Fitting a nanobody to an acidic surface of a Pantoea DUF6950 protein

A surface that mixes carboxylates, exposed backbone and nonpolar side chains is difficult to cover, because a binder must shield the nonpolar groups while replacing the water it strips from the polar ones. The site studied here, on a DUF6950 family protein from Pantoea, posed this problem across helix, strand and loop. All structures were predicted, and each effect was judged by comparing computed interfaces, with nothing measured experimentally.

The target sequence, possibly one domain of the protein, was: MHQFTAELSNLINRYSFKEHIIGQNDCNIFLTEYIDLLNGTDYKSKVINQYSTIPEGLRKTKKLTGFKDILDACEKYFVPSDVIQDGSVIISKRTLKNKDFYSASIVFGNQALIEEQNIYKPKNVSEIEYEFIFNRS

The starting nanobody (VHH) was: DVQLQASGGGSVQAGGSLRLSCVASQNISDLFQLGWYRQVPGSQRERVALISRVNSNYAGSVEGRFTISRDNAKNSIYLQMNNLKPEDSAVYYCRARSRREYWGQGTQVTVSS

The two are predicted to dock like this:
Amino acid sequence: MHQFTAELSNLINRYSFKEHIIGQNDCNIFLTEYIDLLNGTDYKSKVINQYSTIPEGLRKTKKLTGFKDILDACEKYFVPSDVIQDGSVIISKRTLKNKDFYSASIVFGNQALIEEQNIYKPKNVSEIEYEFIFNRS
Amino acid sequence: DVQLQASGGGSVQAGGSLRLSCVASQNISDLFQLGWYRQVPGSQRERVALISRVNSNYAGSVEGRFTISRDNAKNSIYLQMNNLKPEDSAVYYCRARSRREYWGQGTQVTVSS
Repeated sequence: MHQFTAELSNLINRYSFKEHIIGQNDCNIFLTEYIDLLNGTDYKSKVINQYSTIPEGLRKTKKLTGFKDILDACEKYFVPSDVIQDGSVIISKRTLKNKDFYSASIVFGNQALIEEQNIYKPKNVSEIEYEFIFNRS
Repeated sequence: DVQLQASGGGSVQAGGSLRLSCVASQNISDLFQLGWYRQVPGSQRERVALISRVNSNYAGSVEGRFTISRDNAKNSIYLQMNNLKPEDSAVYYCRARSRREYWGQGTQVTVSS
């Protein structure tokens, strides 16, 4: 058992079956926690509890971290890939009221947590529509 | 809908170099995972190199010899292939992926010993 696998499992367990709350544990917060785990950074502490809506979150995250969006953060800390494995970040493009934005999910055991009805639930990756795969280098 | 046009293939002796080009029909700043794949007859296409806006990922067999790059102003990606070996002979395809995959027609690379 590698320390990475245990730490990733612990991270995922902290979000599993939790109510999804914008600005507290949404996919932006989840991704910053994962980046911090891997790199020893402090991005989560900069953005948590700083916003309560998606548009506010995008603006605040850019101001506080320099990341333009979730995809920008992924491109900085991960490499593009065509292979899904434990620790992969898969990126889905979502459209809401004619505006596109990206969400991120972290893969473990061929599953990733997806928000459904405000609850994080594990879904098999084969059931998730995504555009891009990013892996650790 | 994305159209990709690959070019730059040809014949070269082992140790030589080639530069492949791929031009996209739309602004490639919207194409987040671009890359090159190659295929010999009777085999599956294999990944050669992928590029995002800031990072690249190479197959182990080409790392250190091939370089993928992009030029958003020209809507193009490139593959600089140095120190070519006979086993690099293949049809090279450029690829763009978002929700769907888009492929170029391919360009033949032939490396003679």

Residues were numbered sequentially along each chain, without an antibody numbering scheme. Each mutant was made from the best design so far and compared with it.

The first mutant was L50I/S98Y. Binder Leu50, in CDR2, lay against target Pro80, Ser81 and Asp82, while Ser98 in CDR3 only grazed target Tyr130, Glu131 and Phe132. The modelled interface was essentially unchanged, and the starting design was retained. Ile50 kept the same partners and Tyr98 stayed peripheral, which probably explained the small effect.

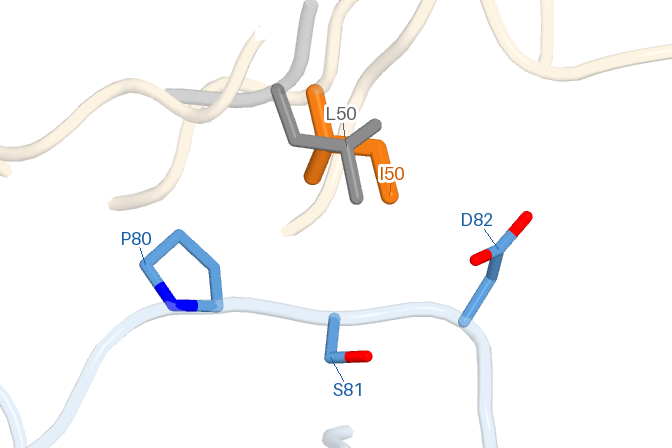
L50I beside target Pro80, Ser81 and Asp82, with the old side chain in gray, the new one in orange and target residues in blue. Here and below, any dashes link polar atoms that lie close in one sampled model; the discussion ignores those that don't recur across predictions.

S56T/N57L altered neighbouring CDR2 residues. Ser56 brushed target Val79 and Pro80, whereas Asn57 rested on Pro80 and hydrogen-bonded to its backbone. The modelled interface deteriorated sharply, and the binder could not be placed reliably. A leucine side chain cannot form that hydrogen bond, a plausible cause, although the substitutions were not tested separately.

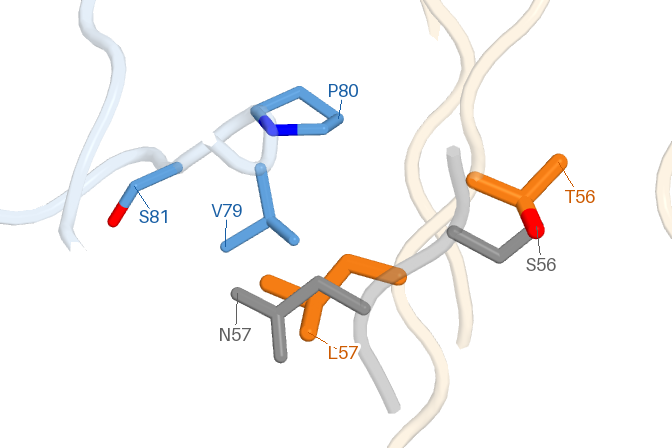
S56T/N57L with target Val79, Pro80 and Ser81.

In R99Y, the residue replaced was a CDR3 arginine that formed salt bridges with target Glu129 and Glu131 and a hydrogen bond to the backbone of Lys93. A large deterioration of the modelled interface followed, leaving no dependable pose. The result suggested that a neutral ring could not stand in for a positive charge beside these glutamates.

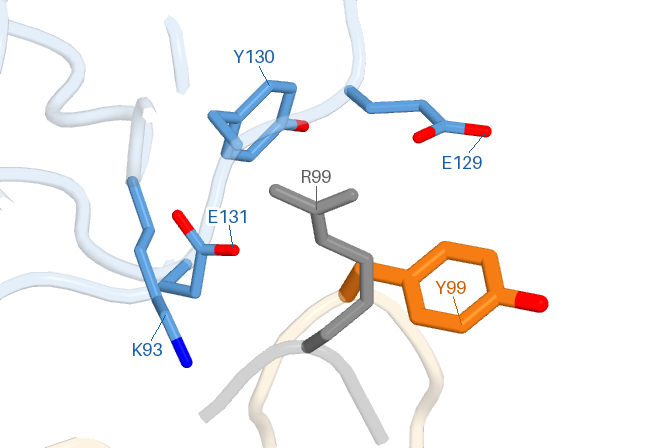
R99Y with target Lys93, Glu129, Tyr130 and Glu131.

S52Y/R97N involved both CDR2 and CDR3. Binder Ser52 sat against target Glu75 and Pro80, and binder Arg97 hydrogen-bonded to the target backbone at Tyr130 and Glu131. The modelled interface deteriorated severely, and the new contacts could not be assigned. Tyrosine may have been too bulky, or asparagine too short to reach the backbone.

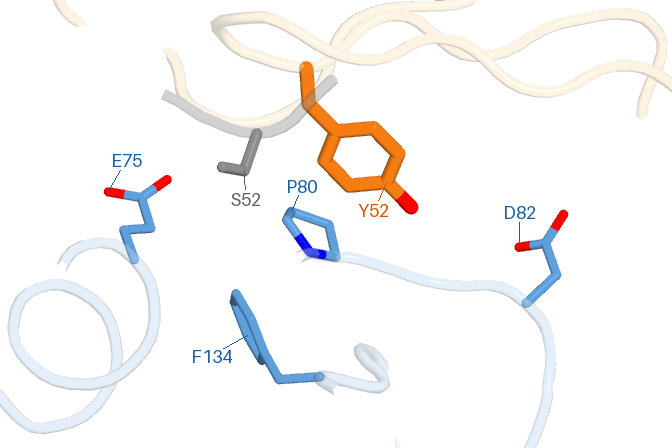
S52Y with target Glu75, Pro80, Asp82 and Phe134.

R53T changed a CDR2 arginine that touched target Leu71 and engaged Glu75 through packing, a salt bridge and a hydrogen bond from its own backbone. With this substitution alone, the modelled interface deteriorated greatly. No trustworthy pose emerged, perhaps because threonine lacked both the reach and the charge to complement the acidic helix.

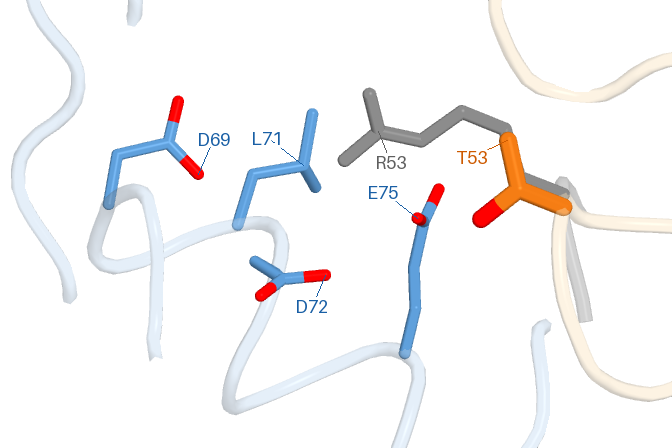
R53T, laid onto the earlier design's pose, with target Asp69, Leu71, Asp72 and Glu75.

R53K/R97E exchanged the binder arginine facing target Leu71 and Glu75, together with the one bonded to the backbone of Tyr130 and Glu131. The modelled interface deteriorated markedly, and the binder's position became uncertain. Glu97 would have brought a negative charge near target Glu129 and Glu131, so repulsion was a reasonable explanation. Whether lysine alone could serve at position 53 remained open.

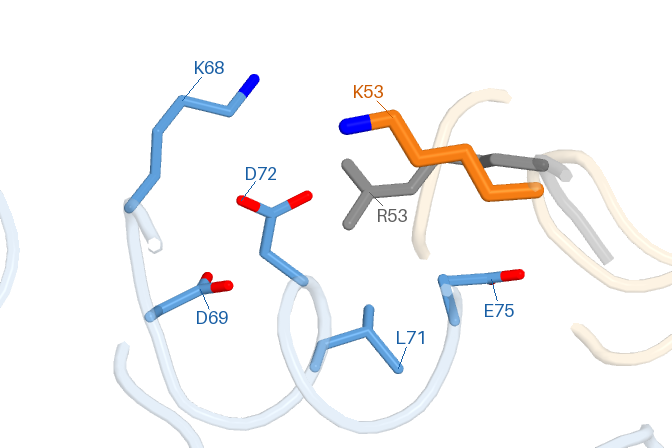
R53K with target Lys68, Asp69, Leu71, Asp72 and Glu75.

I51W replaced a CDR2 isoleucine that made only glancing contact with target Pro80. The modelled interface deteriorated steeply, with no credible placement of the binder. The contacts did not explain this. Because this position usually points into the nanobody core, tryptophan may have disturbed the support beneath CDR2.

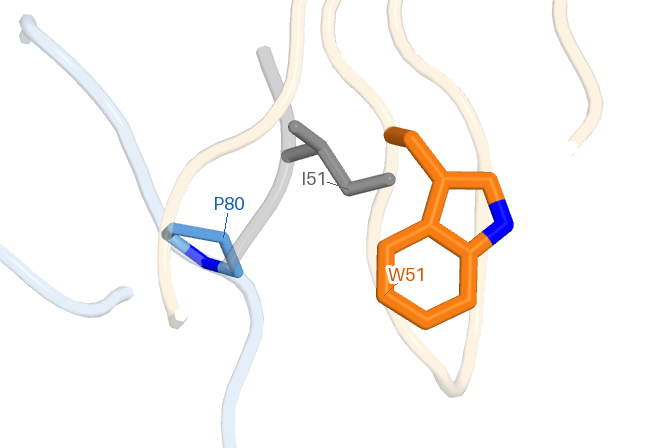
I51W with target Pro80.

In S52G/N57R, both substitutions fell near target Pro80, where binder Ser52 also touched Glu75 and binder Asn57 bonded to the proline's backbone. The deterioration of the modelled interface was large, and no pose could be trusted. Glycine would have removed packing and loosened the loop, while arginine may have been too long to reproduce the asparagine's hydrogen bond.

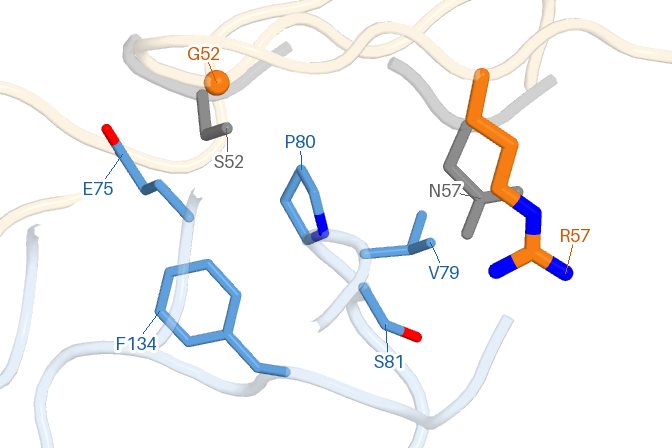
S52G/N57R with target Glu75, Val79, Pro80, Ser81 and Phe134.

R53Q put a neutral amide in place of the arginine that lay against target Leu71 and paired with Glu75. The modelled interface deteriorated strongly, leaving the arrangement of the chains unresolved. Since glutamine retains some length and can hydrogen-bond, polarity alone appeared insufficient. As with threonine, the missing feature was probably arginine's charge or full reach.

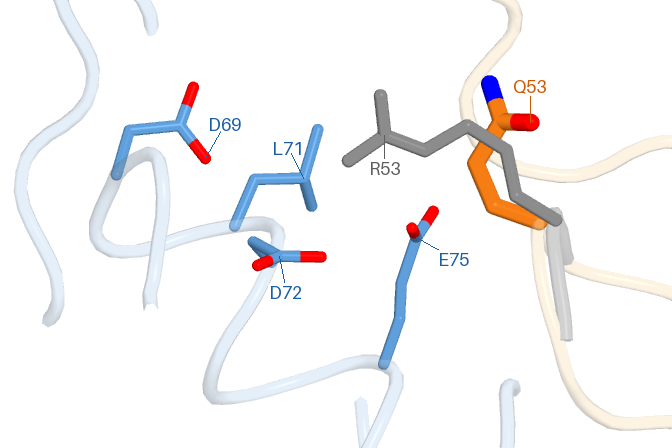
R53Q, laid onto the earlier design's pose, with target Asp69, Leu71, Asp72 and Glu75.

S52D/N55L changed the binder serine beside target Glu75 and Pro80, and a CDR2 asparagine that hydrogen-bonded to the backbone of Glu75 and Phe78. Here the modelled interface deteriorated by a wide margin, without a reliable pose. Asp52 may have been repelled by Glu75, and Leu55 would have presented a nonpolar group to polar backbone. Either could have been responsible.

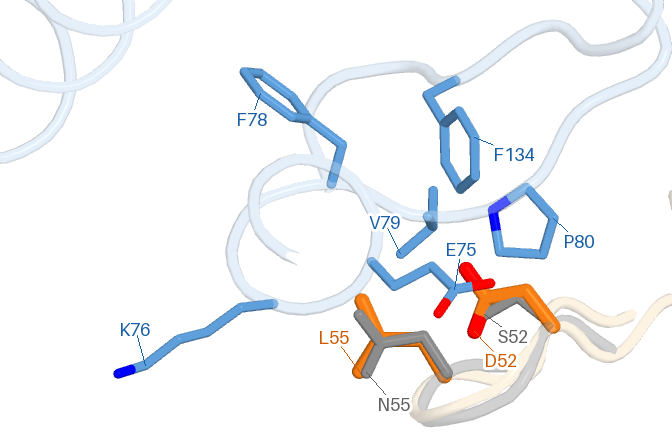
S52D/N55L, laid onto the earlier design's pose, with target Glu75, Phe78, Pro80 and Phe134.

Q33E/N57L extended the substitutions to CDR1. Binder Gln33 contacted target Pro80 and Phe132 and hydrogen-bonded to the backbone of Ile133, while binder Asn57 bonded to that of Pro80. The modelled interface deteriorated heavily, and its geometry was uncertain. A carboxylate may have suited this acidic site poorly, but N57L had already appeared in an unfavorable mutant, so Glu33 could not be singled out.

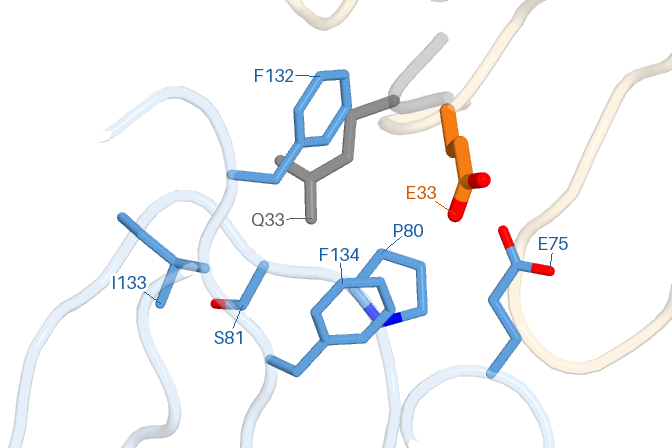
Q33E with target Pro80, Ser81, Phe132 and Ile133.

L50F introduced an aromatic ring where leucine met target Pro80, Ser81 and Asp82. The result was a severe deterioration of the modelled interface, with no well-defined pose. Given that isoleucine had been tolerated, the space against this loop seemed to fit a medium aliphatic side chain but not a larger, rigid ring.

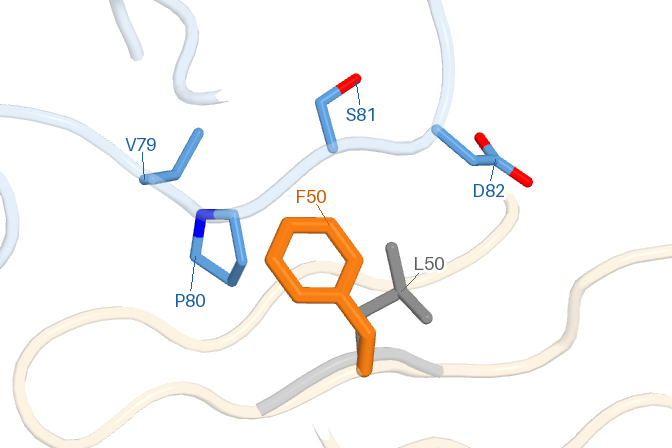
L50F, laid onto the earlier design's pose, with target Val79, Pro80, Ser81 and Asp82.

R99K substituted lysine for the arginine that paired with target Glu129 and Glu131 and bonded to the backbone of Lys93. The modelled interface improved, and this mutant became the best design so far. Lys99 lay along both glutamates and formed a salt bridge with Glu129, although the bond to Lys93 was absent. Taken with R99Y, this suggested that the charge mattered and that the slimmer lysine delivered it with an easier fit.

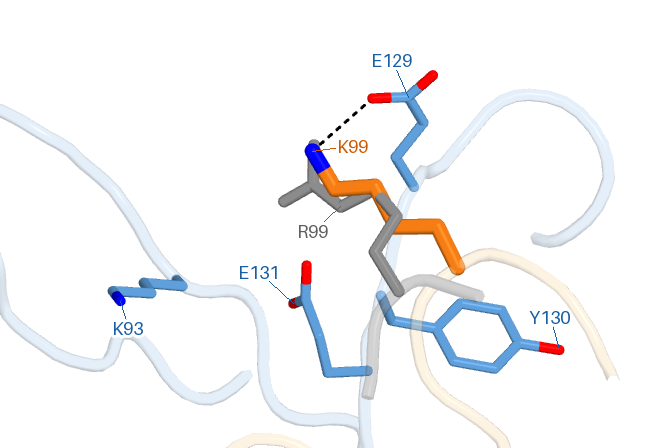
R99K with target Lys93, Glu129, Tyr130 and Glu131.

R53L/N55H was made on the Lys99 background. There, binder Arg53 contacted target Leu71 and Glu75 and kept its backbone hydrogen bond, but lay near the like charge of target Lys68 without a salt bridge. Binder Asn55 bonded to target Glu75 and Phe78 and touched Pro80. The modelled interface deteriorated sharply, and no placement was convincing. This agreed with the other replacements of Arg53 and hinted that its value went beyond one particular ion pair, though His55 may also have contributed.

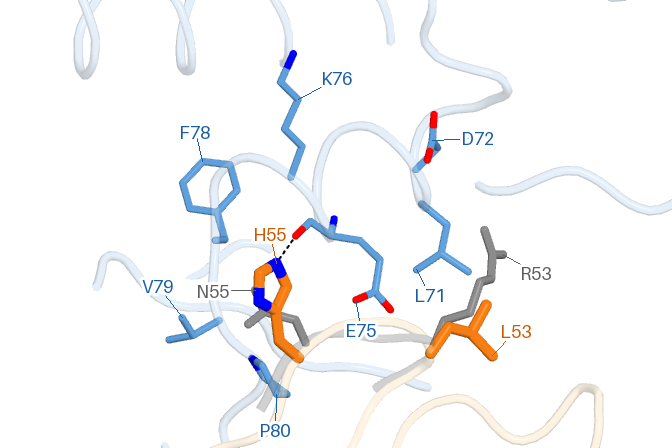
R53L/N55H with target Leu71, Asp72, Glu75, Phe78 and Pro80.

L50Y/R97I replaced the leucine against target Pro80, Ser81 and Asp82, and the arginine that lay on Tyr130 and bonded to the backbone of Tyr130 and Glu131. The modelled interface deteriorated greatly, so that new contacts could not be identified. Tyrosine probably crowded the loop, as inferred for phenylalanine, and the isoleucine side chain offered no hydrogen-bond donor.

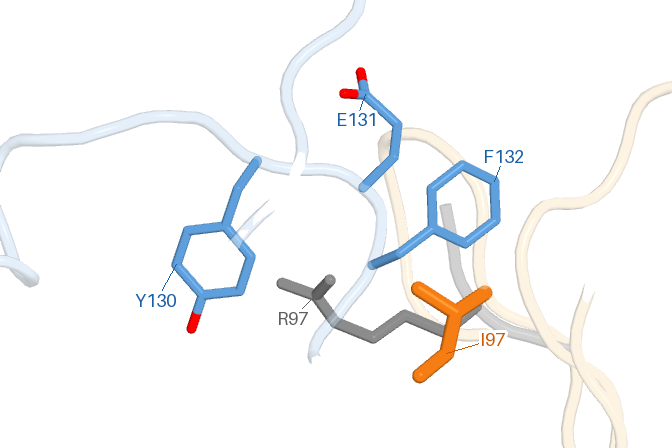
R97I, laid onto the earlier design's pose, with target Tyr130, Glu131 and Phe132.

N55S/R97K changed the asparagine that contacted target Glu75, Phe78 and Pro80, and the arginine at the backbone of Tyr130 and Glu131. An improvement in the modelled interface followed, and both substitutions were carried forward. Ser55 simply rested against Glu75, while Lys97 kept the hydrogen bond to Tyr130. Elsewhere, binder Leu31 gained packing against target Lys93 and Tyr102, and binder Ser52 against Phe132. The smaller side chains may have let the nanobody settle more closely, although neither could be credited individually.

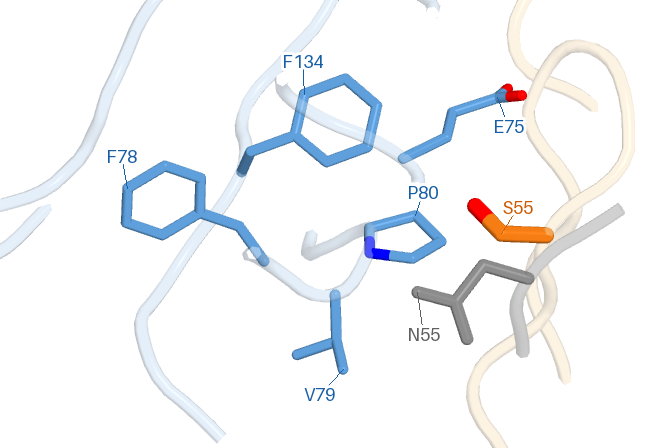
N55S with target Glu75, Phe78, Val79, Pro80 and Phe134.

S52T/V54N was built on that design, in which binder Ser52 hydrogen-bonded to target Glu75 and lay among Pro80, Phe132 and Phe134. Binder Val54 bonded to Glu75 through its own backbone. The modelled interface improved, making this the best design so far. Thr52 and Asn54 preserved those interactions, while binder Leu50 lost contact with target Asp82, so the contacts offered no clear explanation. Threonine's methyl group may have filled the nonpolar patch better, or asparagine may have suited an exposed loop position.

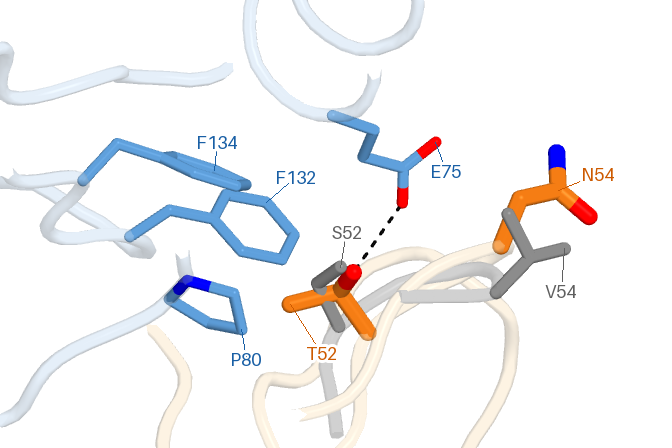
S52T/V54N with target Glu75, Pro80, Phe132 and Phe134.

In L31F/S98H, the CDR1 leucine had been lying against target Lys93 and Tyr102, and the CDR3 serine only skimmed Tyr130 and Glu131. The modelled interface deteriorated severely. Phe31 found no consistent partner, His98 remained marginal, and binder Lys99 lost its hydrogen bond to Lys93 and its packing against Glu129 and Glu131. One or both rings probably displaced this edge of the binder.

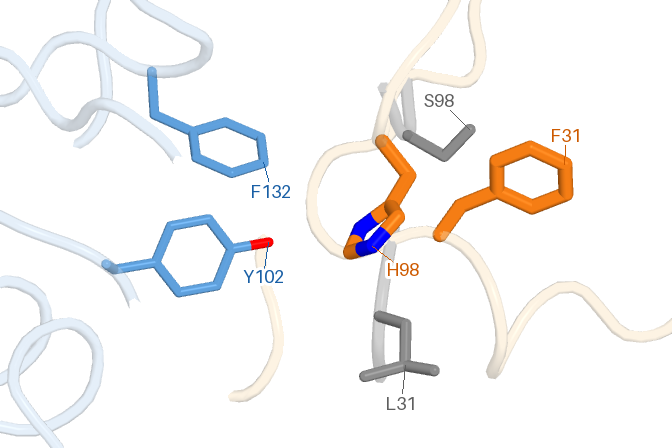
L31F/S98H, with the old binder laid onto the new pose, beside target Tyr102 and Phe132.

The best design overall carried S52T/V54N/N55S/R97K/R99K. Its modelled interface was confidently predicted and greatly improved over that of the starting design.

Its sequence was: DVQLQASGGGSVQAGGSLRLSCVASQNISDLFQLGWYRQVPGSQRERVALITRNSSNYAGSVEGRFTISRDNAKNSIYLQMNNLKPEDSAVYYCRAKSKREYWGQGTQVTVSS

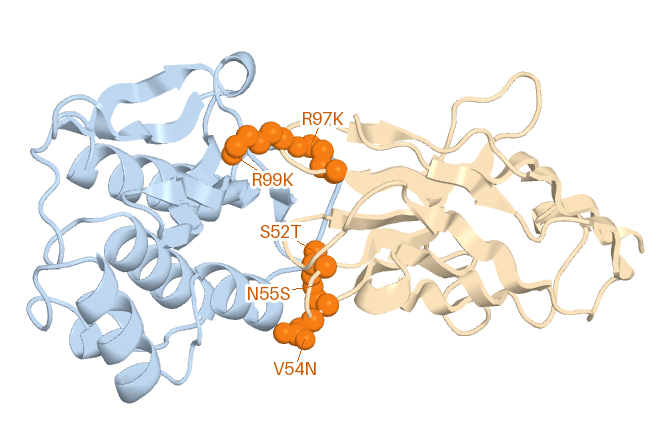
The whole final complex, with the target in pale blue, the binder in pale orange and the side chains that differ from the start as orange spheres.

Taken together, the predictions favored a binder that surrounded the target's Pro80, Phe132 and Phe134 patch with compact side chains and met the flanking acids with long, positive ones. The clearest evidence concerned binder position 99, where lysine was preferred beside target Glu129 and Glu131, and Arg53, which in the final model touched target Leu71 and Glu75 and paired with Asp69. Position 97 appeared to need lysine or arginine to reach the target backbone at Tyr130. The framework residues Tyr37 and Arg47 engaged target Asp82 but were never varied.

At the centre, the predictions favored leucine or isoleucine at binder position 50 and, on the evidence of paired substitutions, a small hydroxyl-bearing residue at 52, a small polar one at 55, and the backbone-bonding amides of Gln33 and Asn57. Asn54 bonded to target Glu75 through its backbone, and Leu31 supplied packing at the edge. The predictions disfavored replacing Arg53 with a neutral residue and placing aromatic rings at 50, 51 or 99. Less directly, they also argued against rings at 31 or 52, and against adding carboxylates at 33, 52 or 97 opposite an already acidic surface.